Scientist: The target is a bacterial ASCH domain-containing protein: MTGPHALKPFLLAFPGPLRDRLVAAVLSGEKVATTGLLAEYEIEDEELPEPGERWGLIDSDGREVAVVEVTEVRVLPLGEADLRLALDEGEGYLSVAQWREAHERFWHSEEMREALGDPDFLVDDETPVVVERFHVVRD

The starting design is a 75-residue minibinder: FKYLNKDVFKASGSMEEFVAIYRNYKELVLKAGSKEEKEEIYKEFEEIAKEFMQFPEAGTRRLARQSLEKLRKLV

Backbone model:
């Protein structure tokens, strides 16, 4: 790690096979979305990302291999997550049910509940989520 | 990484991956027979958590920070 970078790093998973797959998915345009809980931003008093923000996509060797630009940020009820979103996550989800199960397992984990300060935290169809969409900036 | 278990690679995405890693390292610390072994396991997890502390998602960064602090208390 040397020298300042103009862009914040866009990190996907731990370096290795999962990062390699996700980076490839971003480069190919298969991964163009990610979803988080609005509560995660609120507990950190953090502003949502904004369209036009740019990040440097980092591969498993620690190299910036592309520039990623946020194209859309939406807050919507969890129940409105659809197949397009599940596919656009580019993480291998093939159905809304699969996408939902994976996200709820994480969000309902003891670790996430503790991080949110609510040991009984549960999501439902009305729970606000932040869908961030992005693309690789092409020259 | 000496202690990183292949079972964590069954995670379908990065958010599940960190939790799986943390739980694996927590179990290893709890089962370790000596403080020296616990320290070795902790230092390896610390390197992993530092990577996740640079993630763009605020919740992921917070979770990584808290998990590292919690694991330290078990050592």
């Amino acid at each position: 790690m040397t020298g300042p970078h103009a862009l914040k790093p866009f990190l996907l998973a731990f370096p290795g096979p999962l990062r390699d797959r996700l980076v490839a998915a971003v480069l190919s345009g298969e991964k163009v979305a990610t979803t988080g809980l609005l509560a995660e931003y609120e507990i950190e008093d953090e502003e949502l990302p904004e369209p036009g923000e740019r990040w440097g996509l980092i591969d498993s060797d620690g190299r910036e291999v592309a520039v990623v630009e946020v194209t859309e940020v939406r807050v919507l009820p969890l129940g409105e997550a659809d197949l397009r979103l599940a596919l656009d996550e580019g993480e291998g989800y093939l159905s809304v049910a699969q996408w939902r199960e994976a996200h709820e397992r994480f969000w309902h984990s003891e670790e996430m509940r503790e991080a949110l300060g609510d040991p009984d935290f549960l999501v439902d169809d009305e729970t606000p989520v932040v869908v961030e969409r992005f693309h690789v900036v092409r020259d | 990484f000496k202690y990183l278990n292949k079972d964590v690679f069954k995670a379908s995405g990065s958010m599940e991956e960190f939790v799986a890693i943390y739980r694996n390292y927590k179990e290893l610390v709890l089962k370790a027979g000596s403080k020296e072994e616990k320290e070795e396991i902790y230092k390896e997890f610390e390197e992993i958590a530092k990577e996740f502390m640079q993630f763009p998602e605020a919740g992921t960064r917070r979770l990584a920070r808290q998990s590292l602090e919690k694991l330290r208390k078990l050592v």

Where does it sit?

Colleague: It covers the target's loop around Phe14 and nearby helices bearing Phe106 and several glutamates. Nothing here is measured in a lab: the structures are computed, and each effect is judged by how a prediction model rates the interface.

Scientist: Call the best design so far the parent. What comes of phenylalanine in place of its Ser12, a loop residue that grazes the target's Arg21 and Glu91?

Colleague: Predicted affinity is about the same, so the parent stays. The ring only brushes those residues and the target's Leu18, probably burying too little surface to matter.

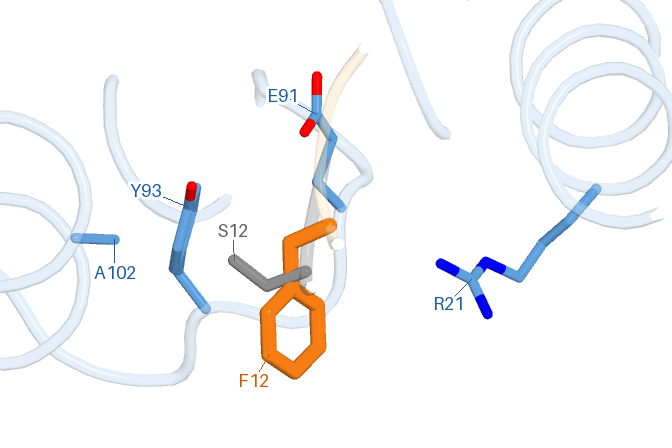
Phenylalanine (orange) in place of Ser12 (gray), with the target's Arg21, Glu91, Tyr93 and Ala102 (blue). Here and below, any dashes link polar atoms that lie close in one sampled model; only those that persist from model to model count as bonds in the text.

Scientist: The binder's Phe55, also in a loop, rests on the target's Leu11, Leu12 and Ala13. What about isoleucine?

Colleague: It is predicted to be harmless, but isn't kept. Isoleucine hardly reaches those residues, though new polar contacts from the binder's Ser14 and Arg62 may compensate.

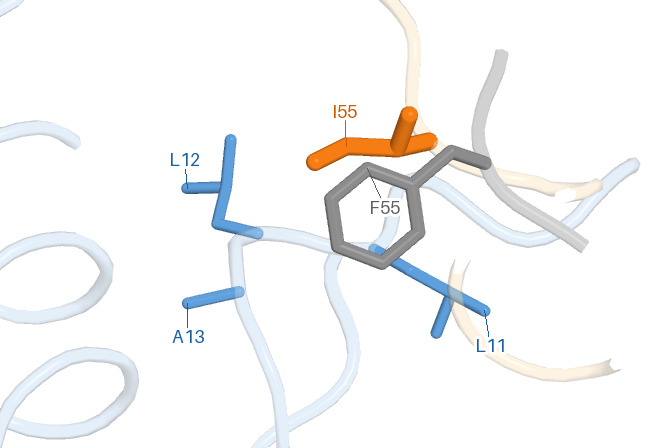
Isoleucine in place of Phe55, with the target's Leu11, Leu12 and Ala13.

Scientist: Take histidine in place of Val19, in helix 2, with tyrosine in place of Arg62, in helix 4. The valine touches the target's Phe106. The arginine meets its Ile43, pairs with Glu44 and hydrogen-bonds to the Ala115 backbone.

Colleague: Predicted affinity falls sharply, and both are dropped. The binder has no reliable placement. Crowding at Phe106 or a lost salt bridge could be responsible, but this design can't separate them.

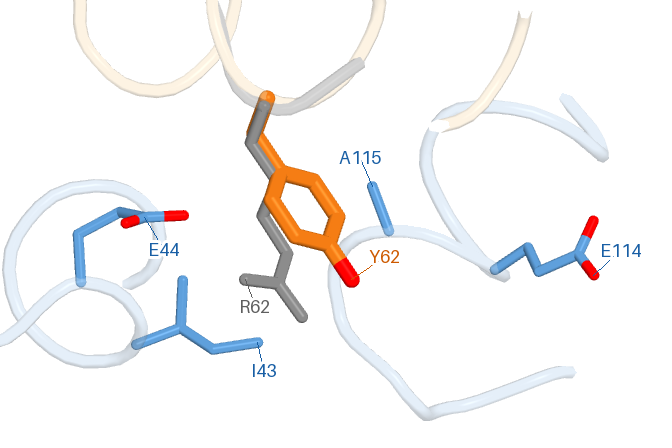
Tyrosine in place of Arg62, overlaid on the parent's pose, with the target's Ile43, Glu44, Glu114 and Ala115.

Scientist: And histidine in place of Arg61, which forms a salt bridge from helix 4 to the target's Glu46?

Colleague: That is expected to reduce affinity greatly, so arginine stays. No trustworthy pose emerges. Histidine is shorter and mostly uncharged, so it presumably cannot maintain the bridge.

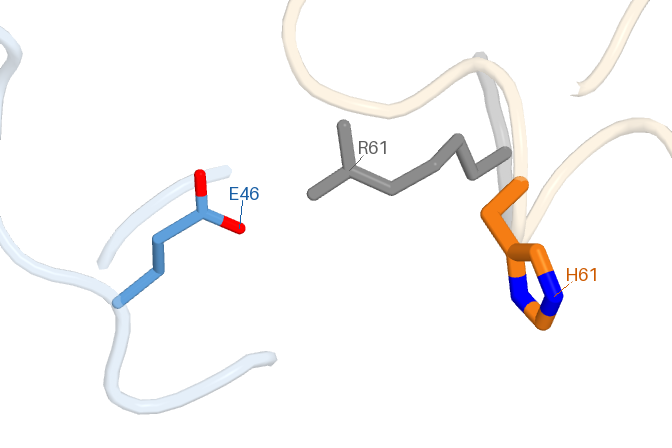
Histidine in place of Arg61, overlaid on the parent's pose, with the target's Glu46.

Scientist: What about aspartate in place of Phe9, with asparagine in place of Glu17? Phe9, in helix 1, has no lasting target contact. Glu17, in helix 2, touches the target's Leu18 and hydrogen-bonds to its Phe14 backbone.

Colleague: Predicted affinity is much higher, and this becomes the parent. Asp9 meets the target's Pro17, while Asn17 keeps the glutamate's contacts and adds Ala13. The binder's Ser14 now hydrogen-bonds to that alanine's backbone. A shorter, neutral amide may suit this loop better, but neither substitution can be credited alone.

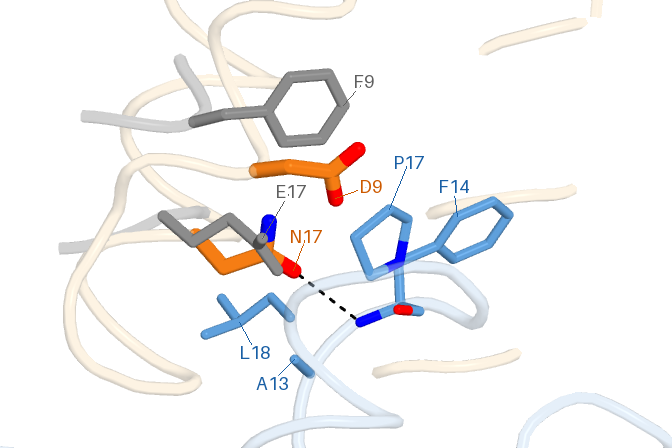
Aspartate in place of Phe9 and asparagine in place of Glu17, with the target's Ala13, Phe14, Pro17 and Leu18.

Scientist: Consider leucine in place of Glu57, a loop residue skimming the target's Thr34, plus glycine in place of Ala58, which touches its Tyr41 from helix 4.

Colleague: The modelled interaction gets weaker, so neither is kept. Leu57 lies against the target's Glu40 and Tyr41, and Gly58's backbone bonds to Glu46. However, the binder's Phe55 loses the target's Leu12 and Ala13, and Pro56 loses Phe10, which may outweigh the gains.

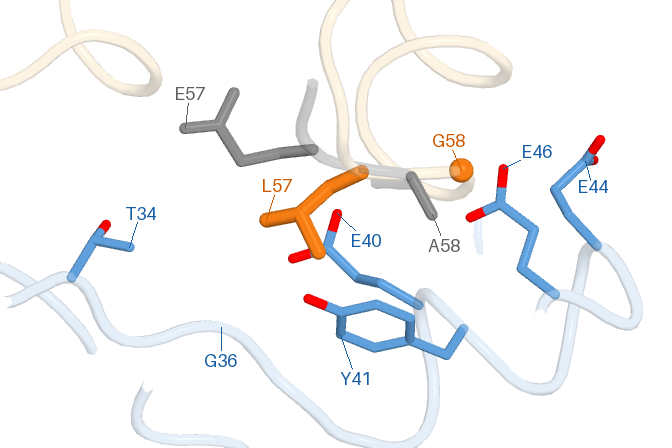
Leucine in place of Glu57 and glycine in place of Ala58, with the target's Thr34, Glu40, Tyr41 and Glu46.

Scientist: In helix 3, Phe52 sits against the target's Ala13 and Phe14. How does tyrosine fare there?

Colleague: In this parent it is predicted to be very harmful, and phenylalanine stays. Tyrosine keeps both contacts and adds a hydrogen bond to the Phe14 backbone, so the contacts don't explain the result.

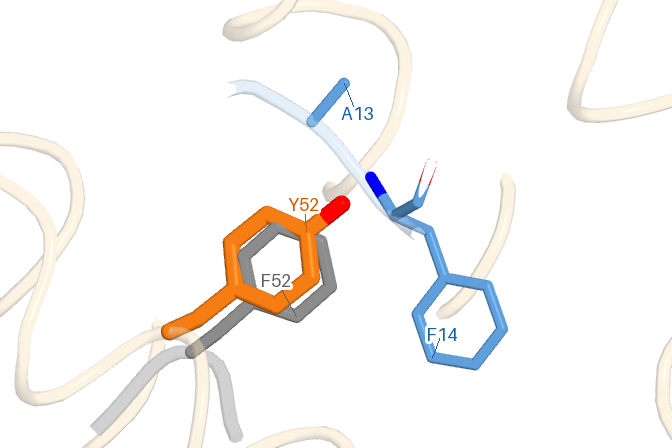
Tyrosine in place of Phe52, with the target's Ala13 and Phe14.

Scientist: And lysine in place of Glu39, a helix 3 residue with no consistent target contact?

Colleague: Predicted affinity holds level, and the parent stands. Lysine finds no partner either, so the charge reversal is probably too remote to matter.

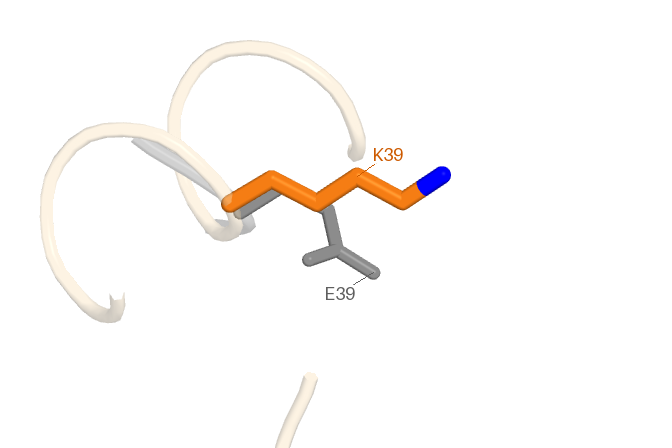
Lysine in place of Glu39, with no target residue close enough to draw.

Scientist: What about leucine in place of Met15, a loop residue touching the target's Phe106?

Colleague: Predicted affinity rises, and leucine is carried forward. It contacts the target's Ala102 and His103 as well as Phe106. Next door, Ser14 trades its bond to the target's Ala13 for bonds to Glu91 and contact with Leu22. The branched side chain may seat this loop more snugly.

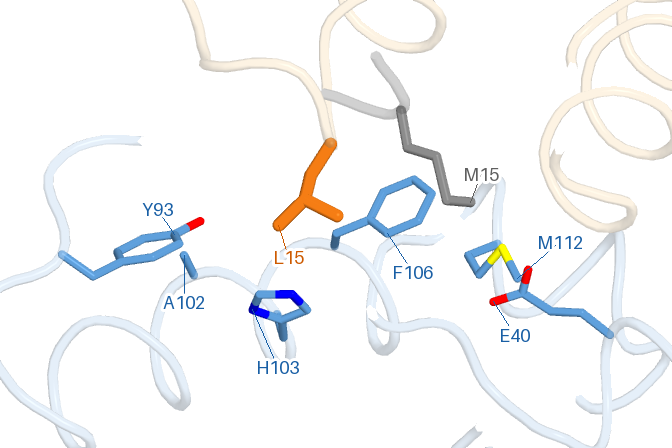
Leucine in place of Met15, with target residues including Ala102, His103 and Phe106.

Scientist: Lys70, in helix 4, lies along the target's Glu114 and forms a salt bridge with it. What does isoleucine do there?

Colleague: The modelled interaction gets much weaker, so lysine stays. The binder shifts, isoleucine merely grazes the target's Pro119, and contacts with its Leu22, Ala102 and Arg105 disappear. The charge pair probably helps orient the whole binder.

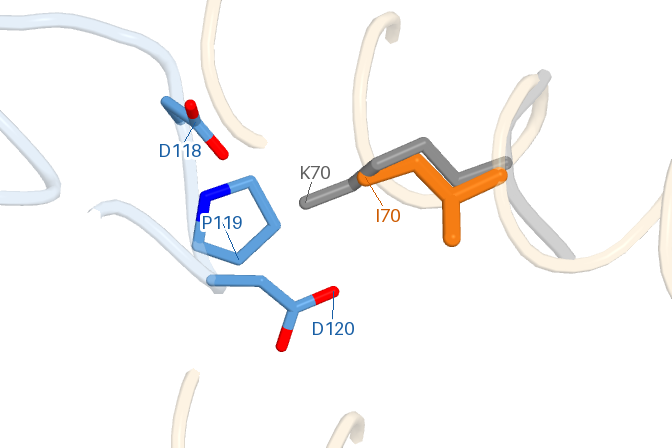
Isoleucine in place of Lys70, with the parent overlaid on the new pose beside the target's Asp118, Pro119 and Asp120.

Scientist: How about methionine in place of Asp9, which now touches the target's Pro17 and Leu18 and bonds to the Leu18 backbone?

Colleague: Predicted affinity hardly moves, and aspartate remains. Methionine leans on the target's Phe14 instead, suggesting that the aspartate's contacts are replaceable.

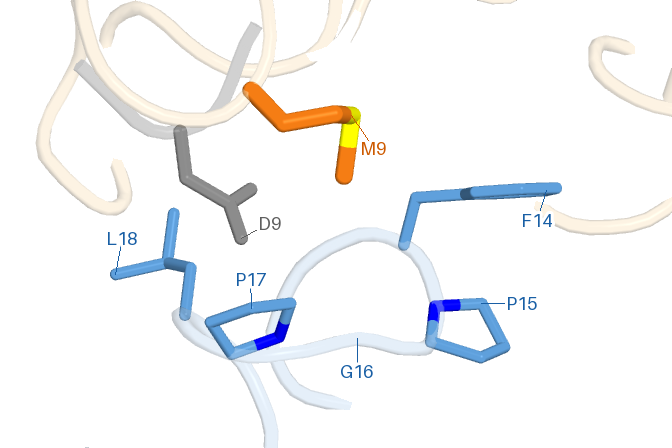
Methionine in place of Asp9, with the target's Phe14 through Leu18.

Scientist: And tyrosine in place of Val19, currently against the target's Phe106 and Glu111?

Colleague: Predicted affinity is far lower, so valine is retained. There is no dependable pose to inspect. The space may be too tight for a ring, which would also fit the earlier design with histidine here.

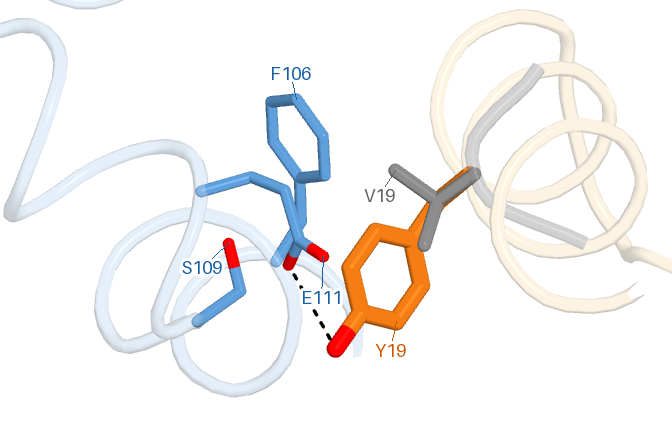
Tyrosine in place of Val19, with the target's Phe106, Ser109 and Glu111.

Scientist: Gln66, in helix 4, touches the target's Ala115 and hydrogen-bonds to its backbone. What about valine?

Colleague: It is expected to enhance affinity, and joins the parent. Valine keeps the contact without the hydrogen bond. A compact nonpolar group may suit alanine better than a flexible amide does, though no new contact explains the gain.

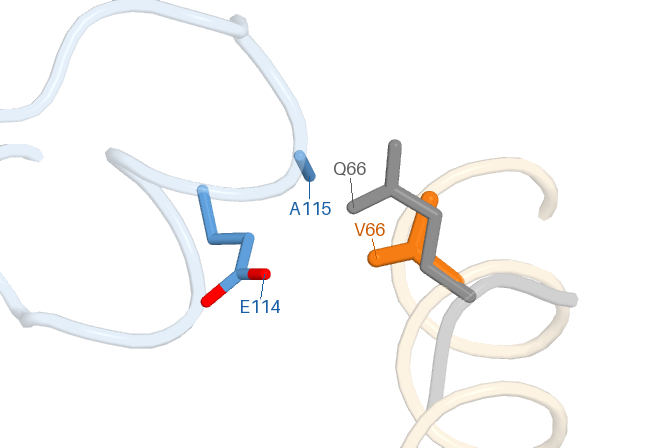
Valine in place of Gln66, with the target's Glu114 and Ala115.

Scientist: Take methionine in place of Leu15, with proline in place of Ala58. The leucine meets the target's Ala102, His103 and Phe106, and the alanine its Tyr41.

Colleague: Together they are predicted to be harmless, and the parent is unchanged. Methionine keeps only Phe106, while proline adds the target's Glu40, Glu44 and Glu46. A loss and a gain may cancel, but proline's own effect isn't isolated.

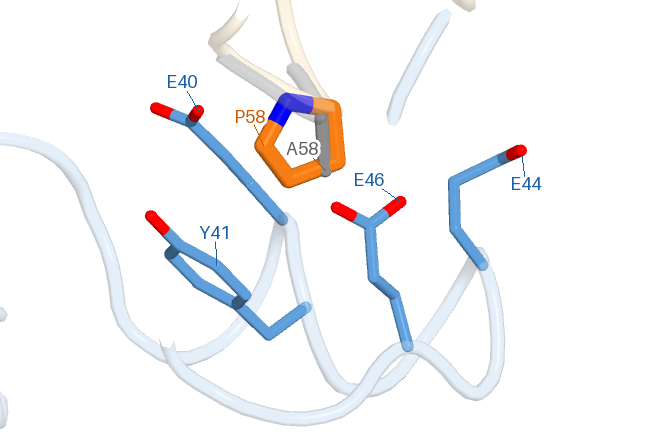
Proline in place of Ala58, with the target's Glu40, Tyr41, Glu44 and Glu46.

Scientist: What about phenylalanine in place of Tyr22, which rests on the target's Glu111 from helix 2?

Colleague: The modelled interaction is about as strong, and tyrosine stays. Phenylalanine preserves that contact, so the hydroxyl seems dispensable.

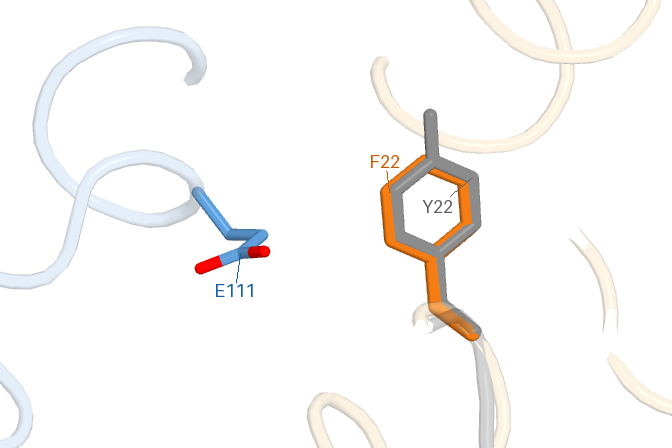
Phenylalanine in place of Tyr22, with the target's Glu111.

Scientist: And tyrosine in place of Phe52 in the current parent, where the ring touches just the target's Phe14?

Colleague: Predicted affinity is essentially unchanged, and the substitution isn't adopted. Tyrosine again touches Phe14 and bonds to its backbone. This parent has gained Leu15 and Val66 since the earlier comparison, so context may matter, but the contacts don't show how.

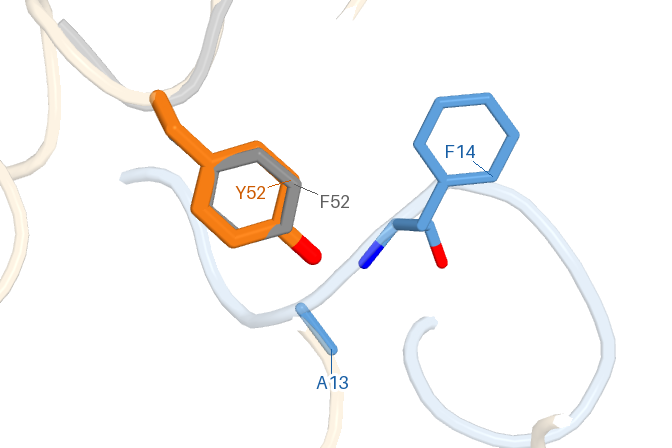
Tyrosine in place of Phe52, with the target's Ala13 and Phe14.

Scientist: Which design comes out best overall?

Colleague: The one carrying Asp9, Leu15, Asn17 and Val66, with a confidently modelled interface and much higher predicted affinity than the start: FKYLNKDVDKASGSLENFVAIYRNYKELVLKAGSKEEKEEIYKEFEEIAKEFMQFPEAGTRRLARVSLEKLRKLV

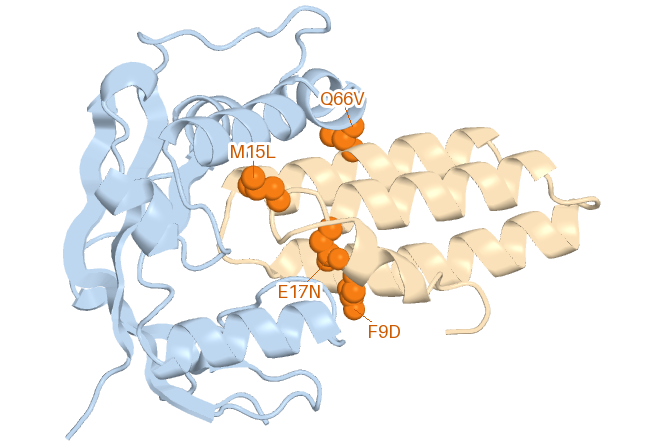
The final complex, with the target pale blue, the binder pale orange and side chains that differ from the start as orange spheres.

Scientist: So what does this target want from a binder?

Colleague: The predictions favor long, positive side chains facing its glutamates: the binder's Arg61 at Glu46 and Lys70 at Glu114, and possibly Arg62 at Glu44. They also favor modest aliphatic residues, with Leu15 and Val19 against the target's Phe106 and Val66 against its Ala115. Along the target's Phe14 loop, they prefer Asn17 and Asp9 as a pair, though methionine also serves at 9. Binder positions 12, 22, 39 and 55 tolerate the substitutions tried.

They argue against a bulky ring at 19, losing the positive charge at 61 or 70, and combining Leu57 with Gly58. Tyrosine at 52 is neutral at best, so an extra hydrogen bond is no guarantee of higher predicted affinity.